The target is a plasmid stabilization protein from Nocardiopsis.

Target sequence: MKRSITLDPRVREQLRALTPLVRVRAGDALLELAAADDPDELAIGHPEYPDDPYIRQLRGLGFVMTVLFYDHRVVALTVHTDG

Starting nanobody, numbered sequentially rather than by an antibody scheme: QVQLQESGGGLVQPGGSLRLSCAASGDISNIFAVGWYRQSPGKQRELVATISTSGRTIHVYSVKGRFTISRENAKNAWYLQMNSLKPEDTGVYYCHALDLLEPDSWGQGTQVTVSS

Modelled complex:
Amino acid sequence: MKRSITLDPRVREQLRALTPLVRVRAGDALLELAAADDPDELAIGHPEYPDDPYIRQLRGLGFVMTVLFYDHRVVALTVHTDG
Amino acid sequence: QVQLQESGGGLVQPGGSLRLSCAASGDISNIFAVGWYRQSPGKQRELVATISTSGRTIHVYSVKGRFTISRENAKNAWYLQMNSLKPEDTGVYYCHALDLLEPDSWGQGTQVTVSS
């Protein structure tokens, strides 16, 4: 099973602000999440929206990303540096 | 800004093989991943396989063990090797490029028909 990836226009602007290395890491993390059988191993419930079943936080080296995780789609909403 | 052209489709017998090619032109420097999708008559377009520019192969849809996605770095080209073809593999196959900074790009499609 594969999930499609949708990048919100705002997240594309934020990706442009990242270094090329961190940008690739963020893209790789999205691909891994989209292919995951169990998203809880990769993306936790978002701390600002703990009761929402769809909003998740995806973290990696140099970035923090907010995503919407559905059965057939992952939507990247924001991405920021974490330091 | 990226143009994609598929080739390699055709008519083939069950059990046969085809190799699809996707050639990219234009500003390809920011292509992050290339995938193959297929659309059977009366159905929605569905993902078959994806490969990132770093070489990570994420997954091959329902065709694991029969189809292989690959990239030829020197030619800006991506391939879908299709083996052990079945009638249910019939459809239009589209190349898709994911760019992290620009909107996605699609090819025009290549017809694959698996029939006796």

All structures and binding outcomes here are computational predictions, and none has been measured.

Trial 1 mutated the binder from I to Y at position 58 in CDR2 and L to I at position 98 in CDR3. I58 had packed against the target's L31 and A35, while L98 only grazed its L7 and R12. The predicted effect was neutral, so the starting design remained the incumbent. Y58 now lay against the target's M1 and K2, and I98 against M1, perhaps an even trade of old packing for new.

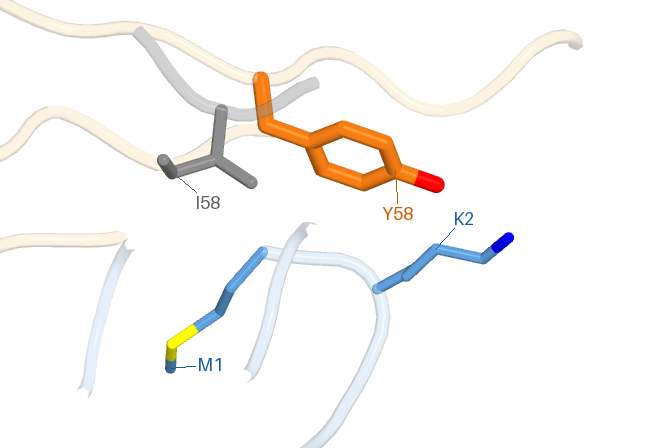
I to Y at position 58 near target M1 and K2, with the old binder laid onto the new pose (old side chain gray, new orange, target blue). Only one of the repeated predictions is pictured each time, with dashes for its possible hydrogen bonds; only those that persist from model to model count as bonds in the text.

Trial 2 made I to D at position 58 and H to D at position 59, both in CDR2. I58 rested on the target's L31 and A35, and H59 brushed its M1. The variant ranked worse and was dropped. No reliable pose emerged; putting charges beside nonpolar surface may have been costly.

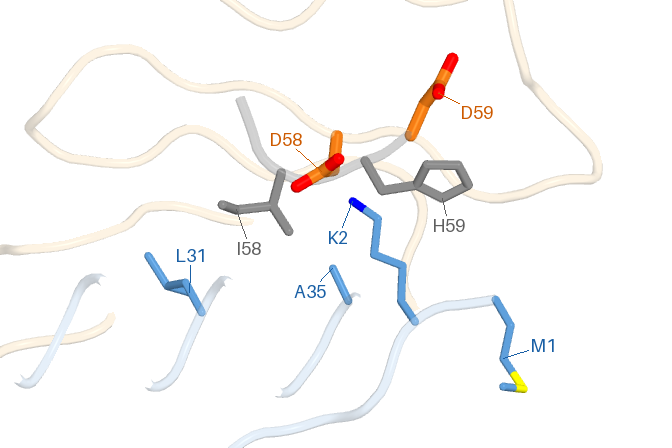
I to D at position 58 and H to D at position 59, laid onto the earlier pose near target M1, K2, L31 and A35.

Trial 3 combined S to Y at position 52 in CDR2, I to Y at position 58 and L to M at position 100 in CDR3. S52 had scarcely reached the target's D28 and L31, I58 sat on its L31 and A35, and L100 on its L15, R23 and G27. The mutations were predicted to stabilize the complex greatly, and this became the incumbent.

The pose shifted. Y52 packed against the target's M1, I5 and L31 and hydrogen-bonded to the I5 backbone, Y58 lay along its K2, R3 and S4, and M100 kept L15. The binder's F32 also reached target I5, and its T57 formed a backbone-to-backbone hydrogen bond with M1. Gripping the target's N-terminal segment together with its helix probably explains the gain, though no single mutation can be credited.

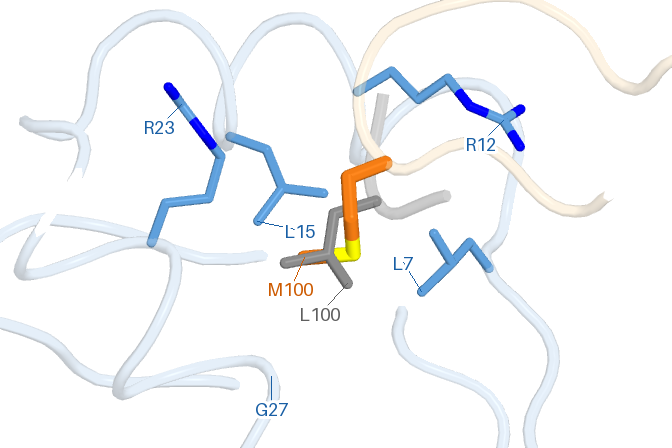
L to M at position 100, with target L7, R12, L15, R23 and G27.

Trial 4 tried Y to A at position 52 and S to R at position 54 in CDR2. Y52 spanned the target's M1, I5 and L31, whereas S54 hardly met L31. The variant ranked about the same, and the incumbent stayed. In a shifted pose, A52 made little contact, but R54 packed on the target's V24 and formed a salt bridge with its D28. These contacts and new framework packing on target M1 and S4 may have offset the lost ring.

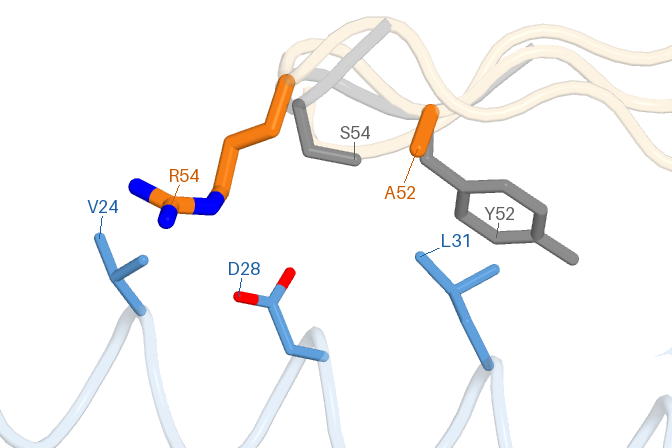
Y to A at position 52 and S to R at position 54 near target V24, D28 and L31, with the old binder laid onto the new pose.

In trial 5 the mutations were Y to S at position 52 and L to T at position 101 in CDR3. Y52 bridged the target's N-terminal segment and L31, while L101 covered its L15, R16 and R23. The predicted effect was strongly negative, and the pair was discarded. The pose moved, S52 lost the target's M1 and I5, and T101 retained only R16. Both loops plausibly gave up packing, this time without a compensating salt bridge.

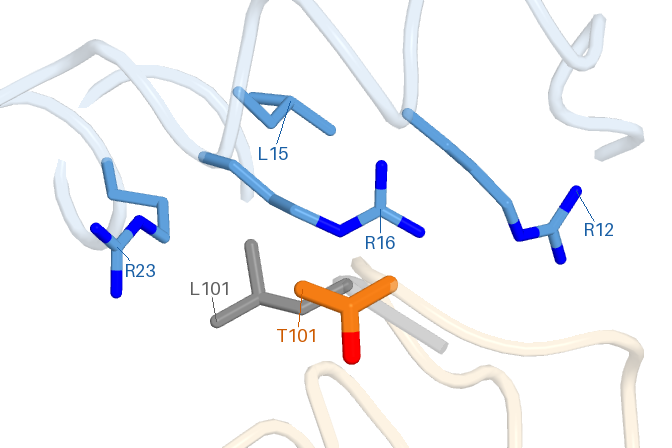
L to T at position 101, with target R12, L15, R16 and R23.

Trial 6 introduced T to I at position 53 in CDR2 and Y to T at position 58. T53 had no steady partner, and Y58 lined the target's K2, R3 and S4. This was expected to hurt, so the incumbent was kept. I53 merely skimmed target L31 and T58 packed only on M1, suggesting that threonine could not cover the stretch the ring had.

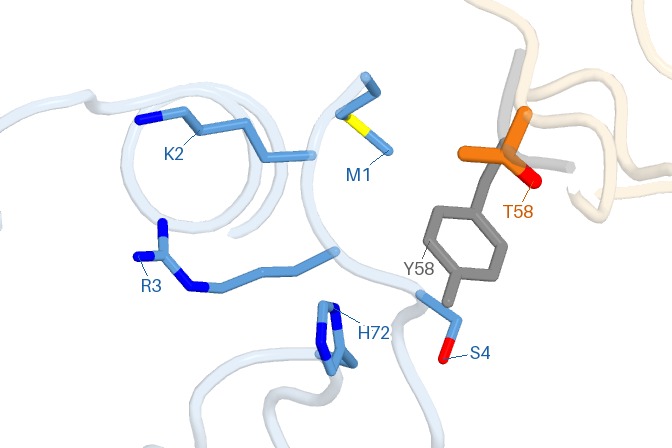
Y to T at position 58, with target M1 through S4 and H72.

Trial 7 paired F to L at position 32 in CDR1 with Y to F at position 52. F32 touched the target's I5, G27 and L31, and Y52 hydrogen-bonded to its I5 backbone. Modelling indicated a large destabilization of the complex, and neither mutation was kept. Both new residues held target L31 but lost I5, and the binder's T57 lost its bond to M1. Phenylalanine lacks tyrosine's hydroxyl and leucine has less reach than phenylalanine, so either could have loosened the hold on the target's strand.

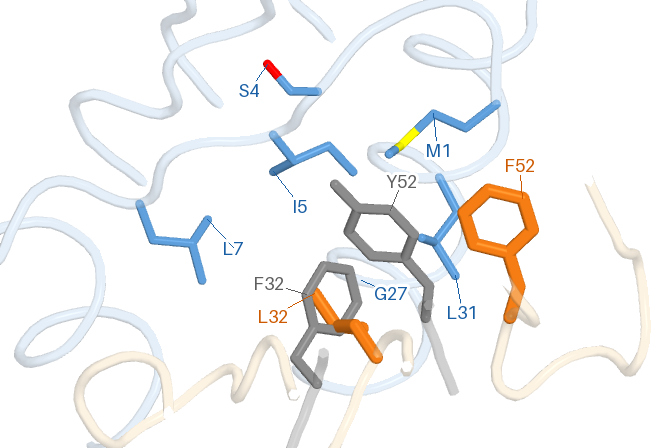
Y to F at position 52 and F to L at position 32, with target M1, S4, I5, L7, G27 and L31.

Trial 8 tested Y to M at position 52 and Y to I at position 58, the tyrosines that together covered the target's M1 through I5. It ranked far worse and was set aside. With no dependable pose, contacts cannot explain the result, though hydrophobicity alone seems a poor substitute for these rings.

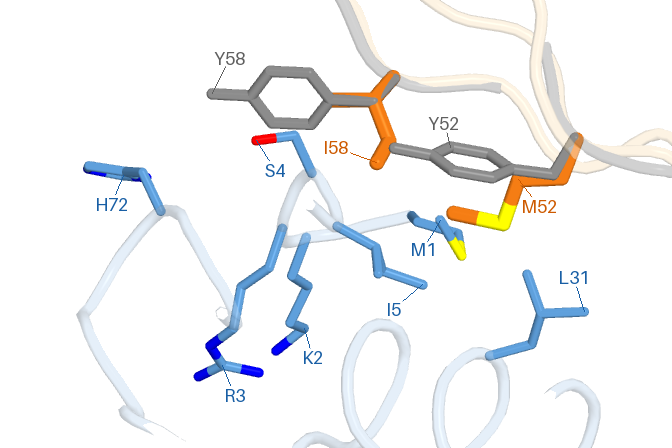
Y to M at position 52 and Y to I at position 58, laid onto the earlier pose near target M1 through I5 and L31.

Trial 9 brought S to N at position 54 and E to M at position 102 in CDR3. S54 was just within reach of the target's L31, and the backbone of E102 hydrogen-bonded to its R12. The pair was expected to enhance affinity and became the incumbent. N54 packed on target L31, M102 preserved the bond to R12, and the binder's Y58 also reached M1. Fuller packing may have helped, while the glutamate was probably expendable because a backbone bond needs no side-chain charge.

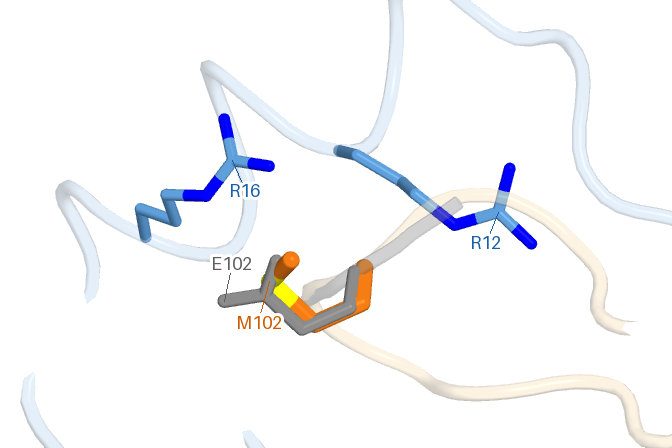
E to M at position 102, with target R12 and R16.

Trial 10 made Y to L at position 52, T to R at position 53 and P to Q at position 103 in CDR3. Y52 held the target's M1, I5 and L31, while T53 and P103 only grazed its L31 and R12, respectively. The predicted effect was sharply negative, leaving the incumbent in place. No trustworthy pose was found, so the cause is unclear, although leucine cannot supply tyrosine's side-chain hydrogen bond.

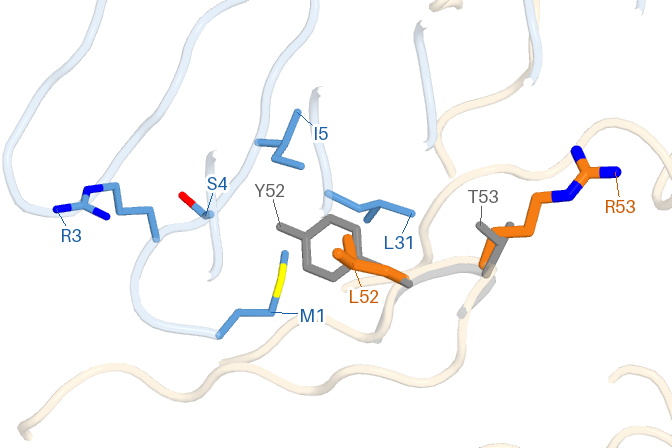
Y to L at position 52 and T to R at position 53, laid onto the earlier pose near target M1, I5 and L31.

Trial 11 reverted Y to I at position 58 and M to L at position 100. Y58 ran along the target's M1 through S4, and M100 touched its L15. A large reduction in affinity was predicted, and the reversions were rejected. I58 lost target K2 but kept the rest, while L100 touched L15 and R23. Such small contact changes do not readily explain the drop.

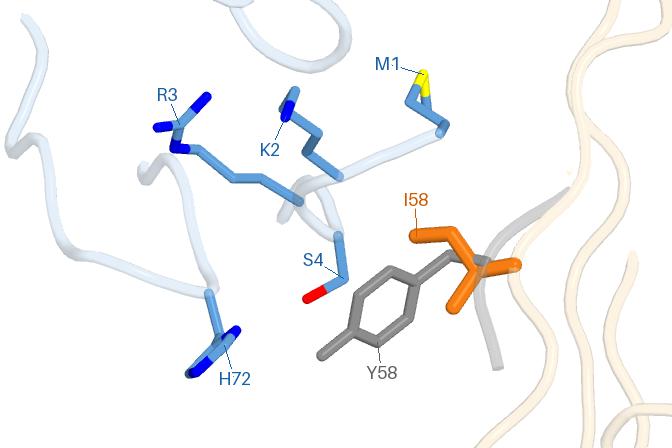
Y to I at position 58, with target M1 through S4 and H72.

Trial 12 combined R to W at position 56 in CDR2 with L to I at position 98. R56 lay against the target's M1 and A35, and L98 against its L7. This variant ranked better and took over as the incumbent. W56 retained the old contacts and added target L31 and E32, while I98 stayed on L7. The broad indole ring plausibly suits this largely nonpolar patch, though its effect was not isolated.

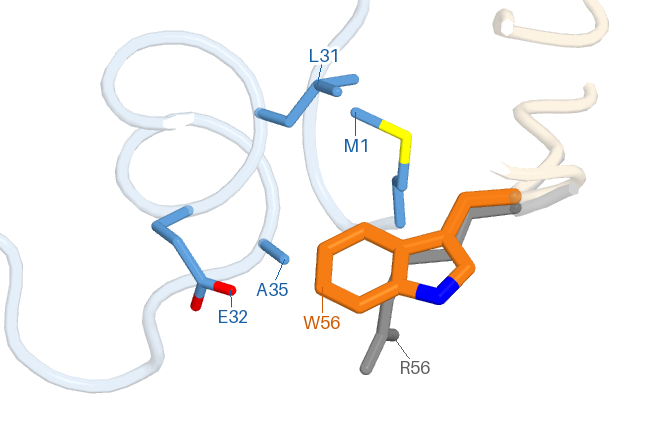
R to W at position 56, with target M1, L31, E32 and A35.

Trial 13 applied W to R at position 56, Y to I at position 58 and I to K at position 98. W56 covered the target's M1, L31, E32 and A35, Y58 its K2 through S4, and I98 its L7. The set was expected to hurt badly and was not adopted. R56 kept only target M1 and A35, I58 touched only M1, and K98 left L7. Packing thinned at each site, and lysine probably suits neither the target's nonpolar L7 nor its positive R12 nearby.

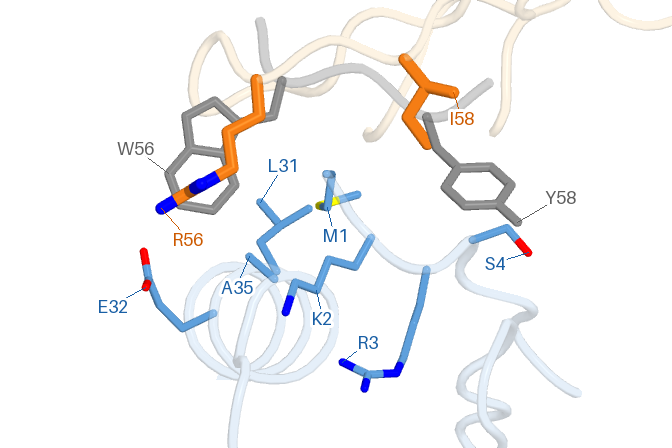
Y to I at position 58 and W to R at position 56, with target M1 through S4, L31, E32 and A35.

Trial 14 used W to R at position 56, Y to I at position 58 and M to L at position 100. W56 joined the target's M1 to the helix around L31, Y58 followed its K2 through S4, and M100 now rested on its L15 and R23. The incumbent stayed, as the variant ranked far worse. R56 gave up target L31 and E32, I58 exchanged K2 for M1, and L100 lost L15. Reduced coverage of the helices may have contributed.

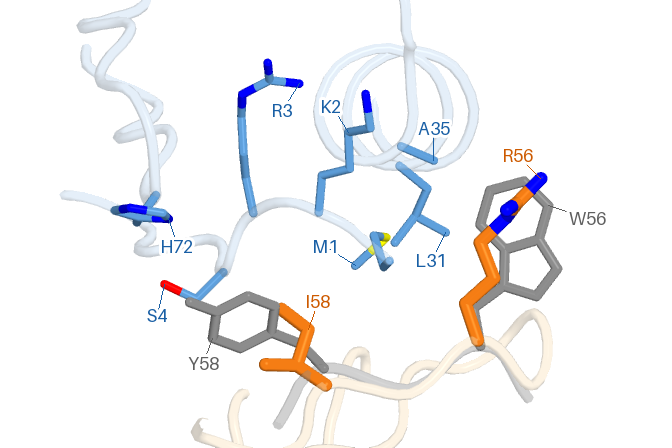
Y to I at position 58 and W to R at position 56, with target M1 through S4, L31 and A35.

Trial 15 made Y to I at position 58, M to L at position 100 and M to E at position 102. Y58 contacted the target's K2 through S4, M100 its L15 and R23, and M102 its R12. These mutations were predicted to destabilize the complex severely and were discarded. Those contacts all survived, and E102 added a salt bridge with target R16, but the binder's Y52, W56 and T57 all lost M1. The charge pair apparently could not make up for releasing the target's N-terminus.

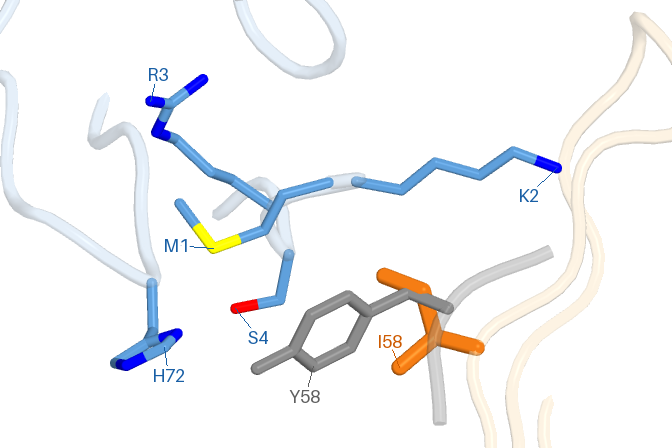
Y to I at position 58, beside target M1 through S4 and H72.

Trial 16 grouped F to I at position 32, Y to W at position 58 and D to N at position 104 in CDR3. F32 sat on the target's I5, G27 and L31, Y58 on its K2 through S4, and D104 formed a salt bridge with its R12. The predicted effect was heavily negative, so nothing was carried forward. The pose was too uncertain to assign a cause, but neutral asparagine cannot form that salt bridge.

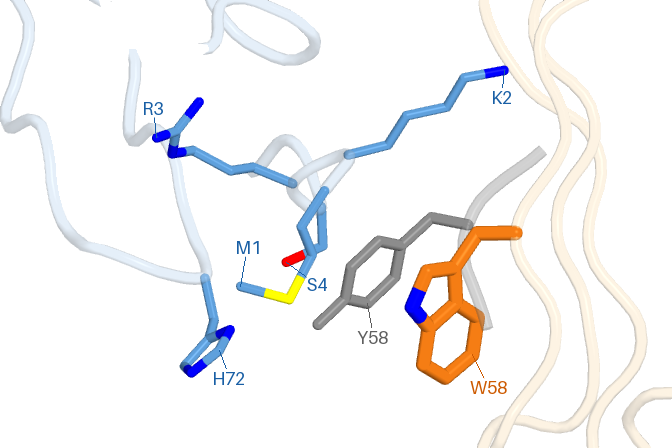
Y to W at position 58, with target M1 through S4 and H72.

Trial 17 tried Y to N at position 58 and D to Y at position 104. Y58 packed along the target's K2 through S4, and D104 paired with its R12. Affinity was expected to fall steeply, and the incumbent was retained. No credible pose resulted; losing the ring, the charge or both could be responsible.

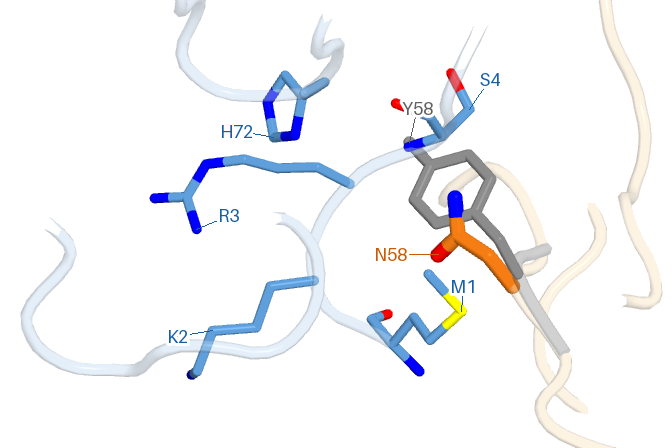
Y to N at position 58, laid onto the earlier pose near target M1 through S4 and H72.

Trial 18 combined W to R at position 56, Y to I at position 58 and L to I at position 101. W56 touched the target's M1, L31, E32 and A35, Y58 its K2 through S4, and L101 its R16 and R23. The variant ranked much worse and was dropped. I101 kept its predecessor's contacts and added target L15, whereas R56 lost L31 and E32 and I58 traded K2 for M1. That points tentatively to the CDR2 mutations.

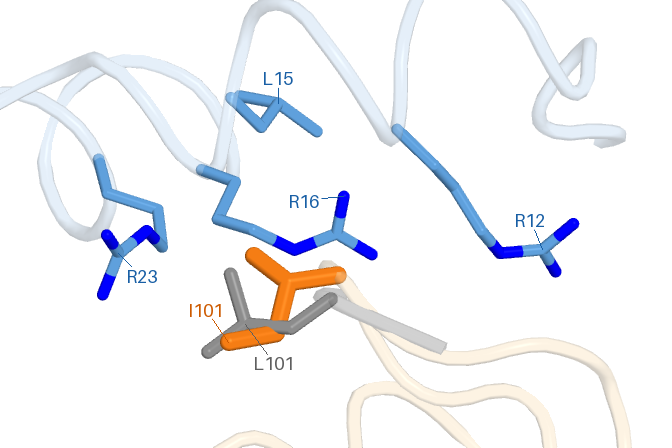
L to I at position 101, with target R12, L15, R16 and R23.

The best design came from trial 12 and ranked far better than the start, with a confidently predicted interface. It carried Y52, N54, W56, Y58, I98, M100 and M102.

Final sequence: QVQLQESGGGLVQPGGSLRLSCAASGDISNIFAVGWYRQSPGKQRELVATIYTNGWTYHVYSVKGRFTISRENAKNAWYLQMNSLKPEDTGVYYCHAIDMLMPDSWGQGTQVTVSS

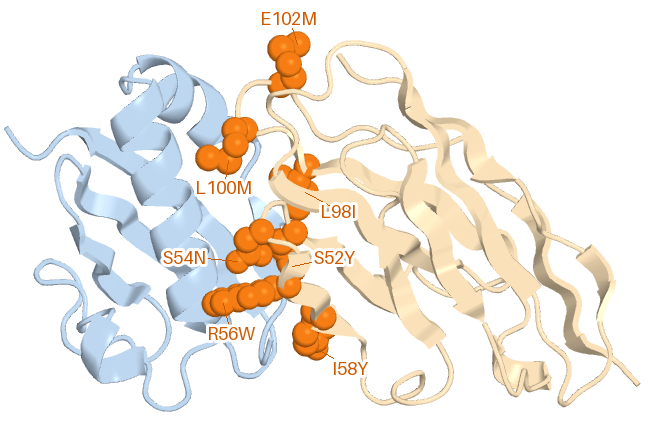
The whole final complex, with the target pale blue, the binder pale orange and side chains that differ from the start as orange spheres.

Overall, the predictions favored a binder that held the target's N-terminal segment and its helices together. In CDR2 that meant Y52 packing on target L31 and hydrogen-bonding to the I5 backbone, W56 spanning M1 and the helix around L31, the T57 backbone bonding to M1, and Y58 lying along K2 through S4. The binder's F32 and N54 added packing on target L31. In CDR3 they favored nonpolar side chains at binder positions 98, 100 and 101 against target L7, L15, R16 and R23. Target R12 was met by backbone bonds from binder positions 99 and 102 and by the negative charge of D104.

The predictions argued against shrinking the binder's aromatic residues, placing charge at positions 58 or 98, and neutralizing D104, although these changes always came with other mutations. Every replacement of Y58 ranked worse, and removing Y52 was tolerated only alongside R54, which paired with target D28 in a different pose.